Student: How does a binder grip a surface where greasy side chains lie among charged ones and exposed loop backbone? That is the problem posed by this bacterial phage tail assembly chaperone protein (E, or 41 or 14).

The target sequence is: MPVIEIVDGAGKAVDRILATPEIAEQLHPGAWRLSPEPAPDDVASPTHEVPRWAGRLALKRHVLEQGDLVVLAPDDASPEGNLLARVLAWRETLPAGELLDRVDAVLNDAKDWLRDSETVAAVAQVLGLTAEQVDSLFVWAAAQRA

The starting 69-residue minibinder is: SSFKEFIIEFYRSHVERLERTGTEEELEAFLPGVRFMINAFKGDPEMYREFREIYERVMRALERARRRQ

The two are predicted to dock like this:
Amino acid sequence: MPVIEIVDGAGKAVDRILATPEIAEQLHPGAWRLSPEPAPDDVASPTHEVPRWAGRLALKRHVLEQGDLVVLAPDDASPEGNLLARVLAWRETLPAGELLDRVDAVLNDAKDWLRDSETVAAVAQVLGLTAEQVDSLFVWAAAQRA
Amino acid sequence: SSFKEFIIEFYRSHVERLERTGTEEELEAFLPGVRFMINAFKGDPEMYREFREIYERVMRALERARRRQ
């Protein structure tokens, strides 16, 4: 799937999406181009279950920078940039209903996070994470157990 | 997948209600979440298109609500 840049009237890239040229033209007529940058690479080697505290710590200690998963220093002062801050910001936009209830249950009540759960899939999509990046976060989280 | 359908139906159900009975304030409050989802799904063309459509529905409903004032 190619990477598409959405452009403004001056030709400056103001966003990037994965789409075919046909879909890009349908959604953004005359305001897109193929990106010269490739899609991010993936990593594999799954851990299928981690404690909630470790999962939350993994989200707090990572950001996406230009599509790459980057670990933060333990006392980094970038609270709105880390993945946990992004999940919580998203949670604050959710209207009342089942999705909010399920997100709250995972964030606050679950004992463990399961790699193959629907809620992990939701969070991964919201954060723009590939399956391999989710696997990397679970491996990282598991490694935090003493 | 059925999970993507769950997410989109959650948002669709909410916008359908707001189209019928939403105040200007309620519609404006819903926009940040829809924009968040558009940004979150820019790597997923189907979901991106779906949330772009939801955004347009909210904007039309908001325009109608503003005219009623």

Tutor: It has to cover nonpolar surface without stranding polar groups away from water. Initially, binder helix 1 lies against the target's L94 to G97 loop and helical residues including L99, E118 and A122. Binder helix 2 meets target W90, P95, Q125 and V126. The structures are computed rather than measured, so every effect on binding is a prediction too.

Student: With F3Y in helix 1, does the binder become less sticky toward the target?

Tutor: No, it is predicted to become stickier. Tyrosine keeps phenylalanine's contacts with target E118, A121 and A122 and adds a hydrogen bond to Q125, which may explain the gain. Elsewhere, binder H14 gains a hydrogen bond to the backbone of target A96, while binder Y11 and A40 lose contacts. F3Y enters the parent sequence, the best design so far.

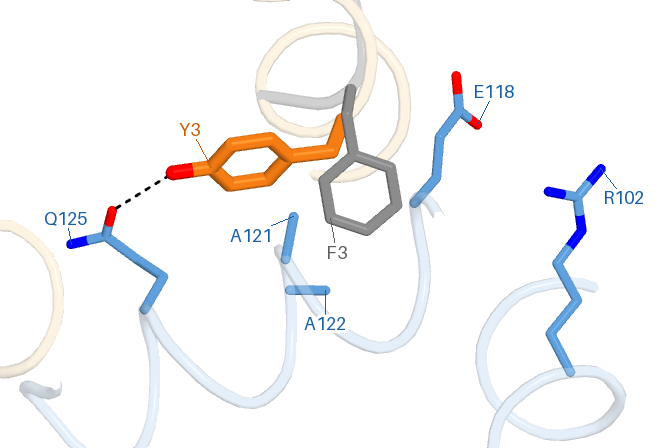
F3Y beside target E118, A121, A122 and Q125, with the old side chain gray, the new one orange and target residues blue. Throughout, dashed lines are the polar contacts of just the one model drawn; only those that persist from model to model count as bonds in the text.

Student: Is a candidate with K4D, F30I and F41A a stronger or weaker binder than the parent sequence?

Tutor: A far weaker one in the prediction, with no reliable placement on the target. Binder F30 had rested on target P95 and F41 on Q125, which K4 only grazed. Losing the rings plausibly removes support, but no swap can be blamed alone.

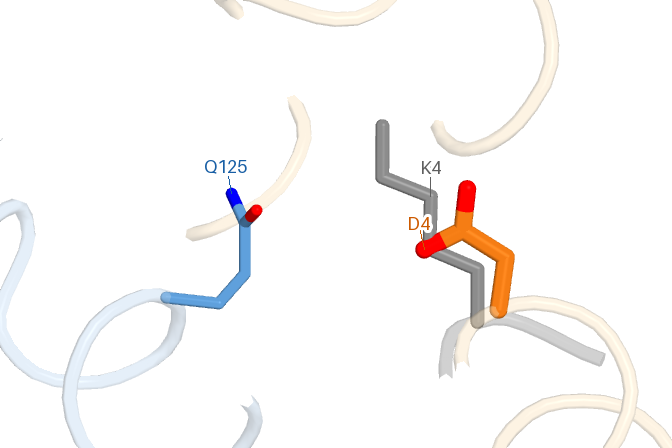
K4D near target Q125, with the candidate overlaid on the parent's pose.

Student: Do S2G and A29K compromise recognition of the target?

Tutor: No, predicted recognition improves, and both are kept. Glycine gives up serine's hydrogen bond to target E118, and position 29 in helix 2 has no lasting contact before or after. Binder F36 picks up target A89, but the contacts don't really explain the gain.

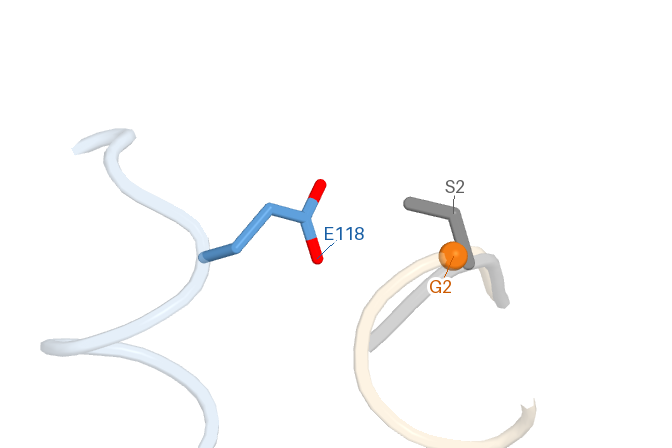
S2G beside target E118.

Student: What would you expect from Y3M?

Tutor: Expect weaker binding, likely. Methionine still lies against target E118, A121 and A122, but the hydrogen bonds to E118 and Q125 disappear, and binder F6 leaves target E98 and R102. Methionine may offer bulk without tyrosine's polar compensation. Y3 stays.

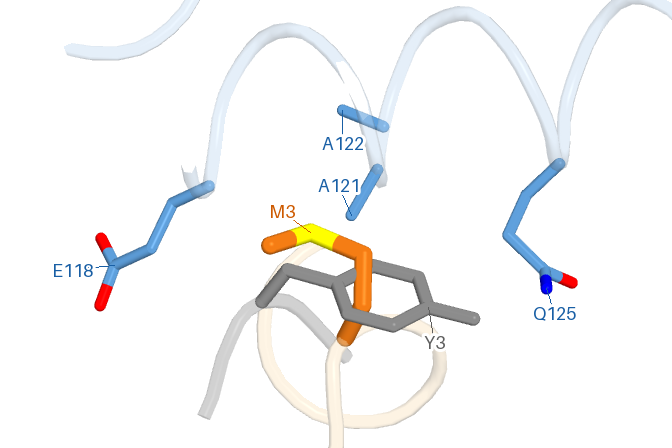
Y3M among target E118, A121, A122 and Q125.

Student: Suppose someone swaps in Y3A. Is that an upgrade?

Tutor: Yes, a predicted upgrade, and it joins the parent sequence. Alanine loses the same hydrogen bonds and touches only target A121. However, binder K4 now meets target Q125, and binder Y11 rests on L94 and hydrogen-bonds to W90. A small residue here may let the rest of helix 1 settle better.

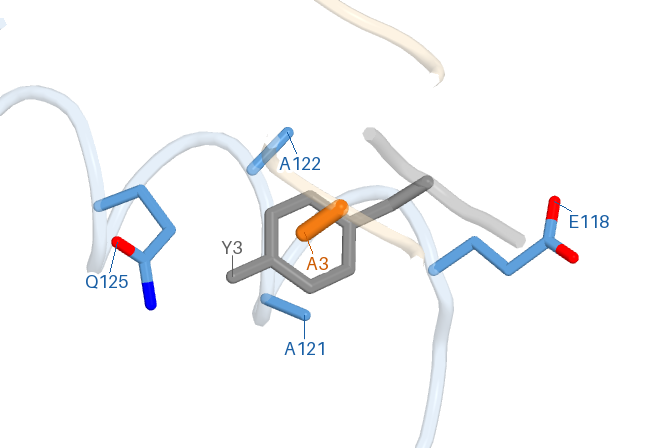
Y3A among target E118, A121, A122 and Q125.

Student: With F6V and F10W, does the binder become less sticky?

Tutor: Yes, much less sticky by prediction, and no dependable bound arrangement emerges. Binder F6 had covered target L99 and R102, while F10 lay on P95, G97 and L99. Tryptophan might crowd the loop, or valine might suit the helix poorly. Neither swap is kept.

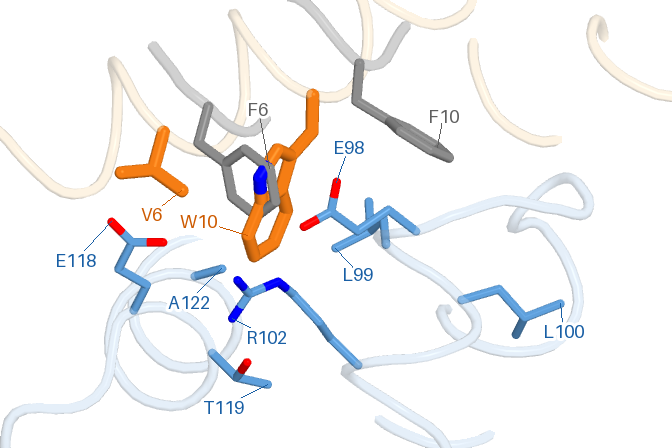
F6V and F10W near target E98, L99, R102 and E118.

Student: Which describes a candidate with F6M, P32K and F36M, stronger or weaker?

Tutor: Stronger, as modelled, and all three carry forward. Binder residue 6 shifts from target L99 and R102 to E118. In helix 2, K32 leans on target T93, which proline only brushed, while M36 keeps A89 and W90 but releases T93. Binder A3, K29 and A40 gain contact with target A122, T93 and V126, respectively. Removing proline may steady the helix, though the credit can't be divided.

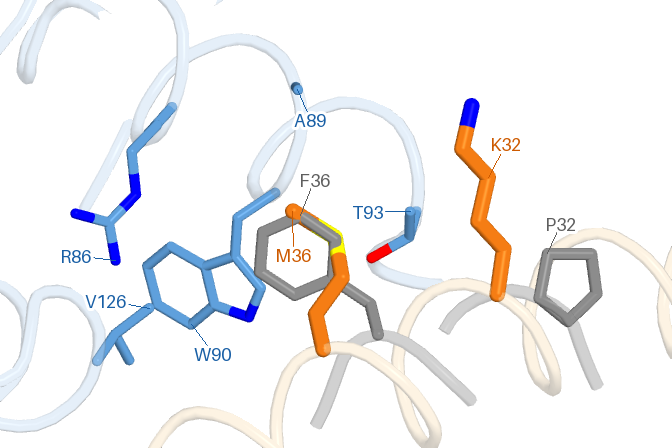
P32K and F36M near target A89, W90 and T93.

Student: Do A3G and F10Y compromise recognition?

Tutor: No, computed recognition is about the same, so the parent sequence stands. Tyrosine adds contact with target L94 and E98 and hydrogen bonds to the backbone of P95 and G97. Meanwhile, glycine only skims target A121 and A122, and binder H14 loses its bond to A96. Gains and losses may cancel.

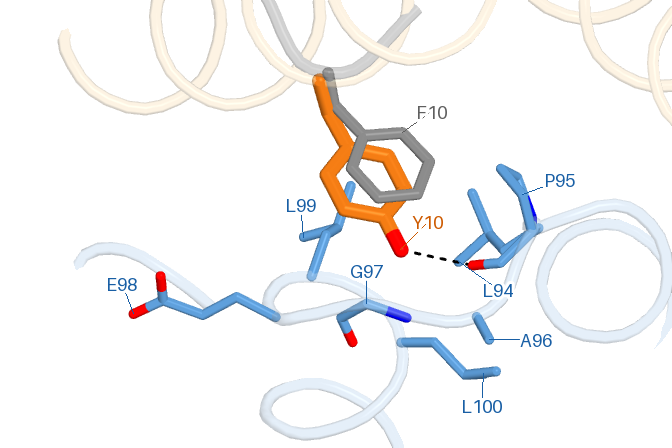
F10Y alongside target residues L94 through L100.

Student: What should I expect from R17A?

Tutor: Expect roughly unchanged binding. This helix 1 arginine only brushes target P95, and alanine makes no lasting contact, so the position seems peripheral. The parent sequence keeps R17.

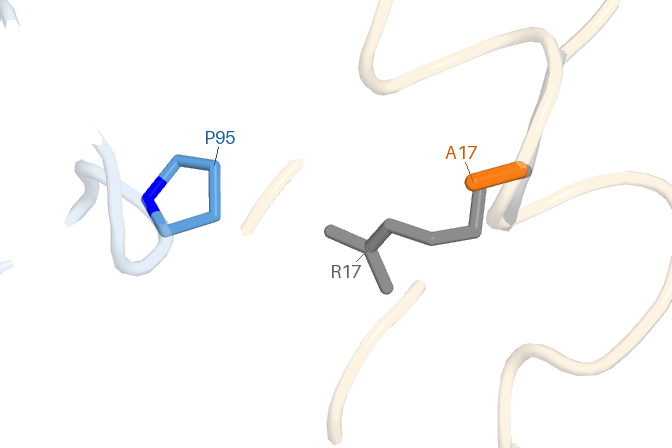
R17A near target P95.

Student: Would M36Y together with A40P be an upgrade?

Tutor: No, a large predicted downgrade, and both are dropped. Tyrosine keeps target A89 and W90 and adds T93, while proline still touches V126, so the contacts don't account for it. Proline lacks the backbone hydrogen a helix uses and may distort helix 2, but its effect isn't isolated.

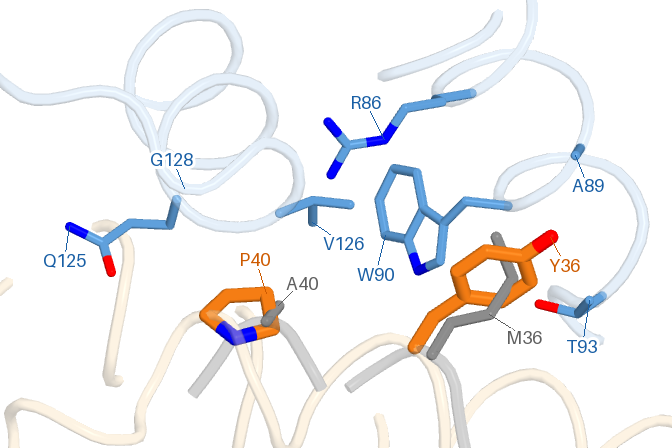
M36Y and A40P near target A89, W90, T93 and V126.

Student: Does K4R leave the binder less sticky?

Tutor: No, it is modelled as about equally sticky. Lysine rests against target Q125, whereas arginine keeps the positive charge but hardly reaches it. That contact probably contributes little, and K4 stays.

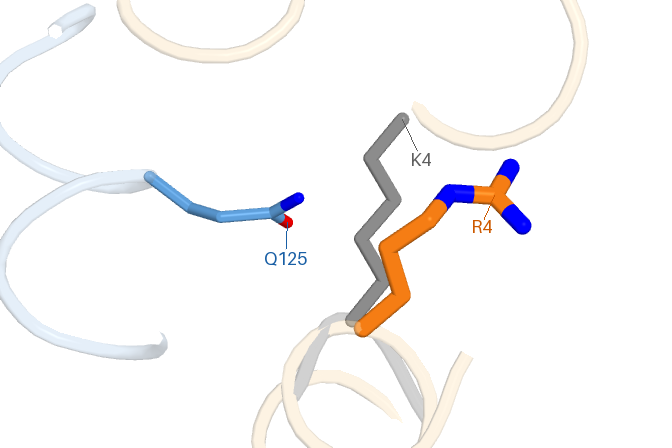
K4R beside target Q125.

Student: Does A3V make a stronger binder or a weaker one?

Tutor: A weaker one, by prediction, so A3 remains. Valine touches target A121 and A122 just as alanine does, but target L94 trades binder Y11 for F10. The branched side chain may shift how helix 1 sits. Bulk seems costly here, with tyrosine's hydrogen bonding perhaps having repaid part of that cost.

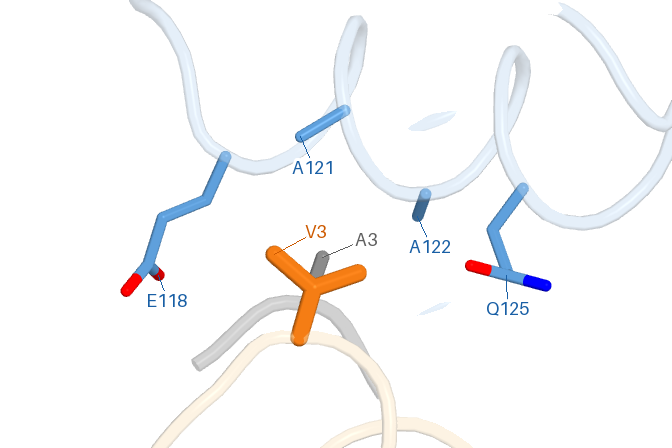
A3V among target E118, A121, A122 and Q125.

Student: Is recognition compromised by A40Q?

Tutor: Yes, predicted recognition suffers, and the swap is left out. Glutamine keeps contact with target V126 and adds a hydrogen bond to the backbone of Q125. Binder M6 and F10 gain target A122 and L94, but binder A3 and Y11 lose them. The longer side chain may disturb the fit by more than its bond is worth.

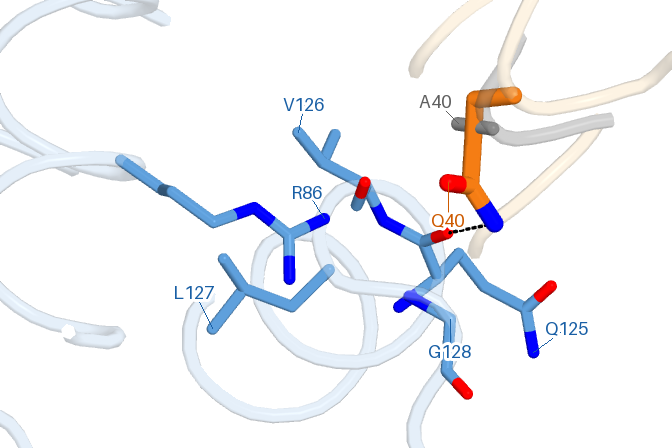
A40Q near target R86, Q125 and V126.

Student: What would you expect if F10L were applied?

Tutor: Expect much weaker binding. Leucine touches target E98 and L99 but lets go of P95 and G97. Binder H14 also loses its bond to target A96, and A3 leaves A122. Being greasy apparently isn't enough, as a broad, flat ring seems to cover this loop better. F10 stays.

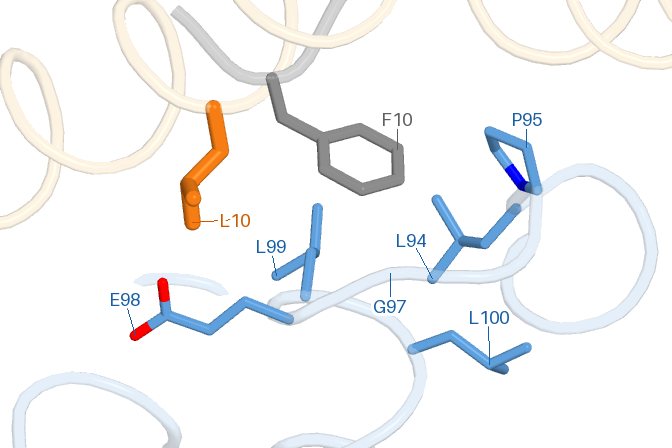
F10L near target P95, G97, E98 and L99.

Student: Suppose M37E goes in. Is that an upgrade for binding?

Tutor: No, a steep downgrade in the prediction, so M37 is retained. From helix 2, methionine nestles against target W90 and V126. Glutamate hydrogen-bonds to W90 but gives up that packing, and binder A3, K4 and Y11 lose contacts, although I7 and A40 gain some with target Q125. Stripping water from a charge in this nonpolar spot probably costs more than the new bonds return.

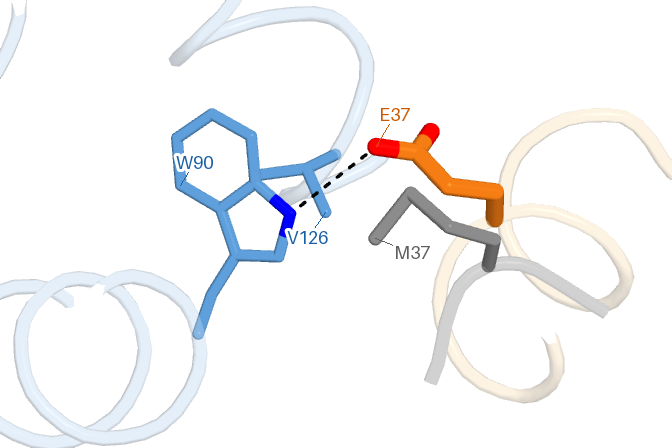
M37E beside target W90 and V126.

Student: With F10A and F30L, does the binder lose stickiness?

Tutor: Yes, it is predicted to lose a great deal, and the parent sequence is unchanged. Alanine keeps only target L99, leucine has no stable partner, and binder H14 loses its bond to target A96. Both phenylalanines had touched target P95, so uncovering the loop is a likely cause, though their shares are unknown.

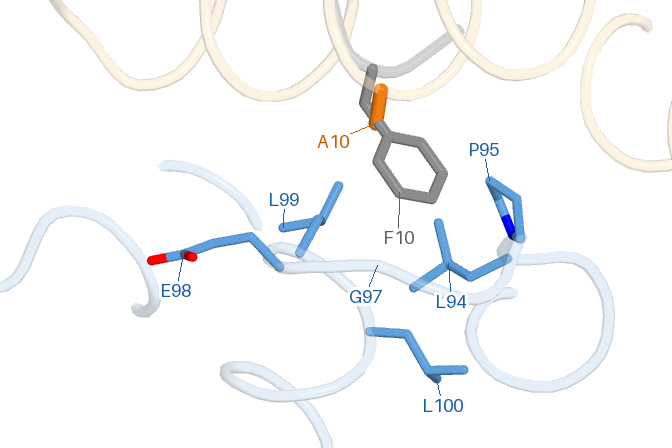
F10A near target P95, G97 and L99.

Student: Is a candidate with A3L, I7T and F30S stronger or weaker?

Tutor: Far weaker, as computed, with no trustworthy docked position. In the parent sequence, binder A3 meets target A121 and A122, I7 meets A122, and F30 meets P95. Added bulk at position 3 and polar replacements at the others could each contribute. None is adopted.

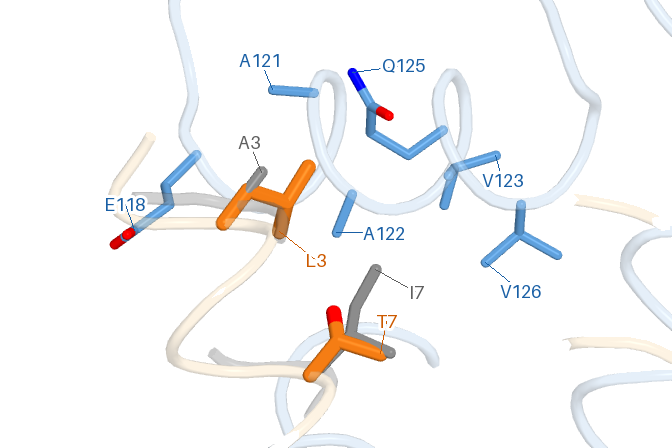
A3L and I7T near target A121, A122 and Q125, with the candidate overlaid on the parent's pose.

Student: Which design comes out best overall?

Tutor: The one carrying S2G, F3A, F6M, A29K, P32K and F36M relative to the start. It is predicted to bind far better than the starting design, with a confidently modelled interface.

Its sequence is: SGAKEMIIEFYRSHVERLERTGTEEELEKFLKGVRMMINAFKGDPEMYREFREIYERVMRALERARRRQ

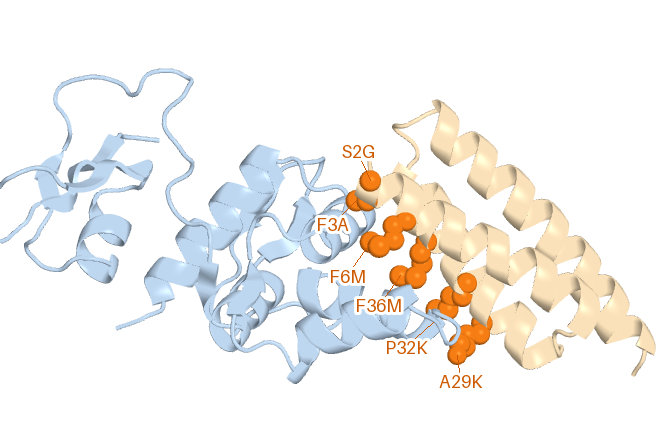
The whole final complex, with the target pale blue, the binder pale orange and side chains that differ from the start as orange spheres.

Student: So what does this target want from a binder?

Tutor: The predictions favor aromatic cover for its loop. The clearest case is binder F10 over target P95, G97 and L99, with tyrosine tolerated there alongside A3G. Binder F30 also meets P95, though it is only ever changed with other residues. Binder Y11 and H14 supply hydrogen bonds to target W90 and the A96 backbone.

Against the target's helices, the predictions favor nonpolar M37 on target W90 and V126, and small alanines at binder positions 3 and 40, the first facing A121 and A122 and the second V126. Binder M6, K32 and M36 are supported as a group, while positions 4 and 17 tolerate K4R and R17A.

They argue against shrinking residue 10, putting an acid at 37, enlarging the alanines at 3 or 40 and, less certainly, placing proline in helix 2. An extra hydrogen bond is no assurance of better predicted binding when the surrounding packing shifts to make room for it.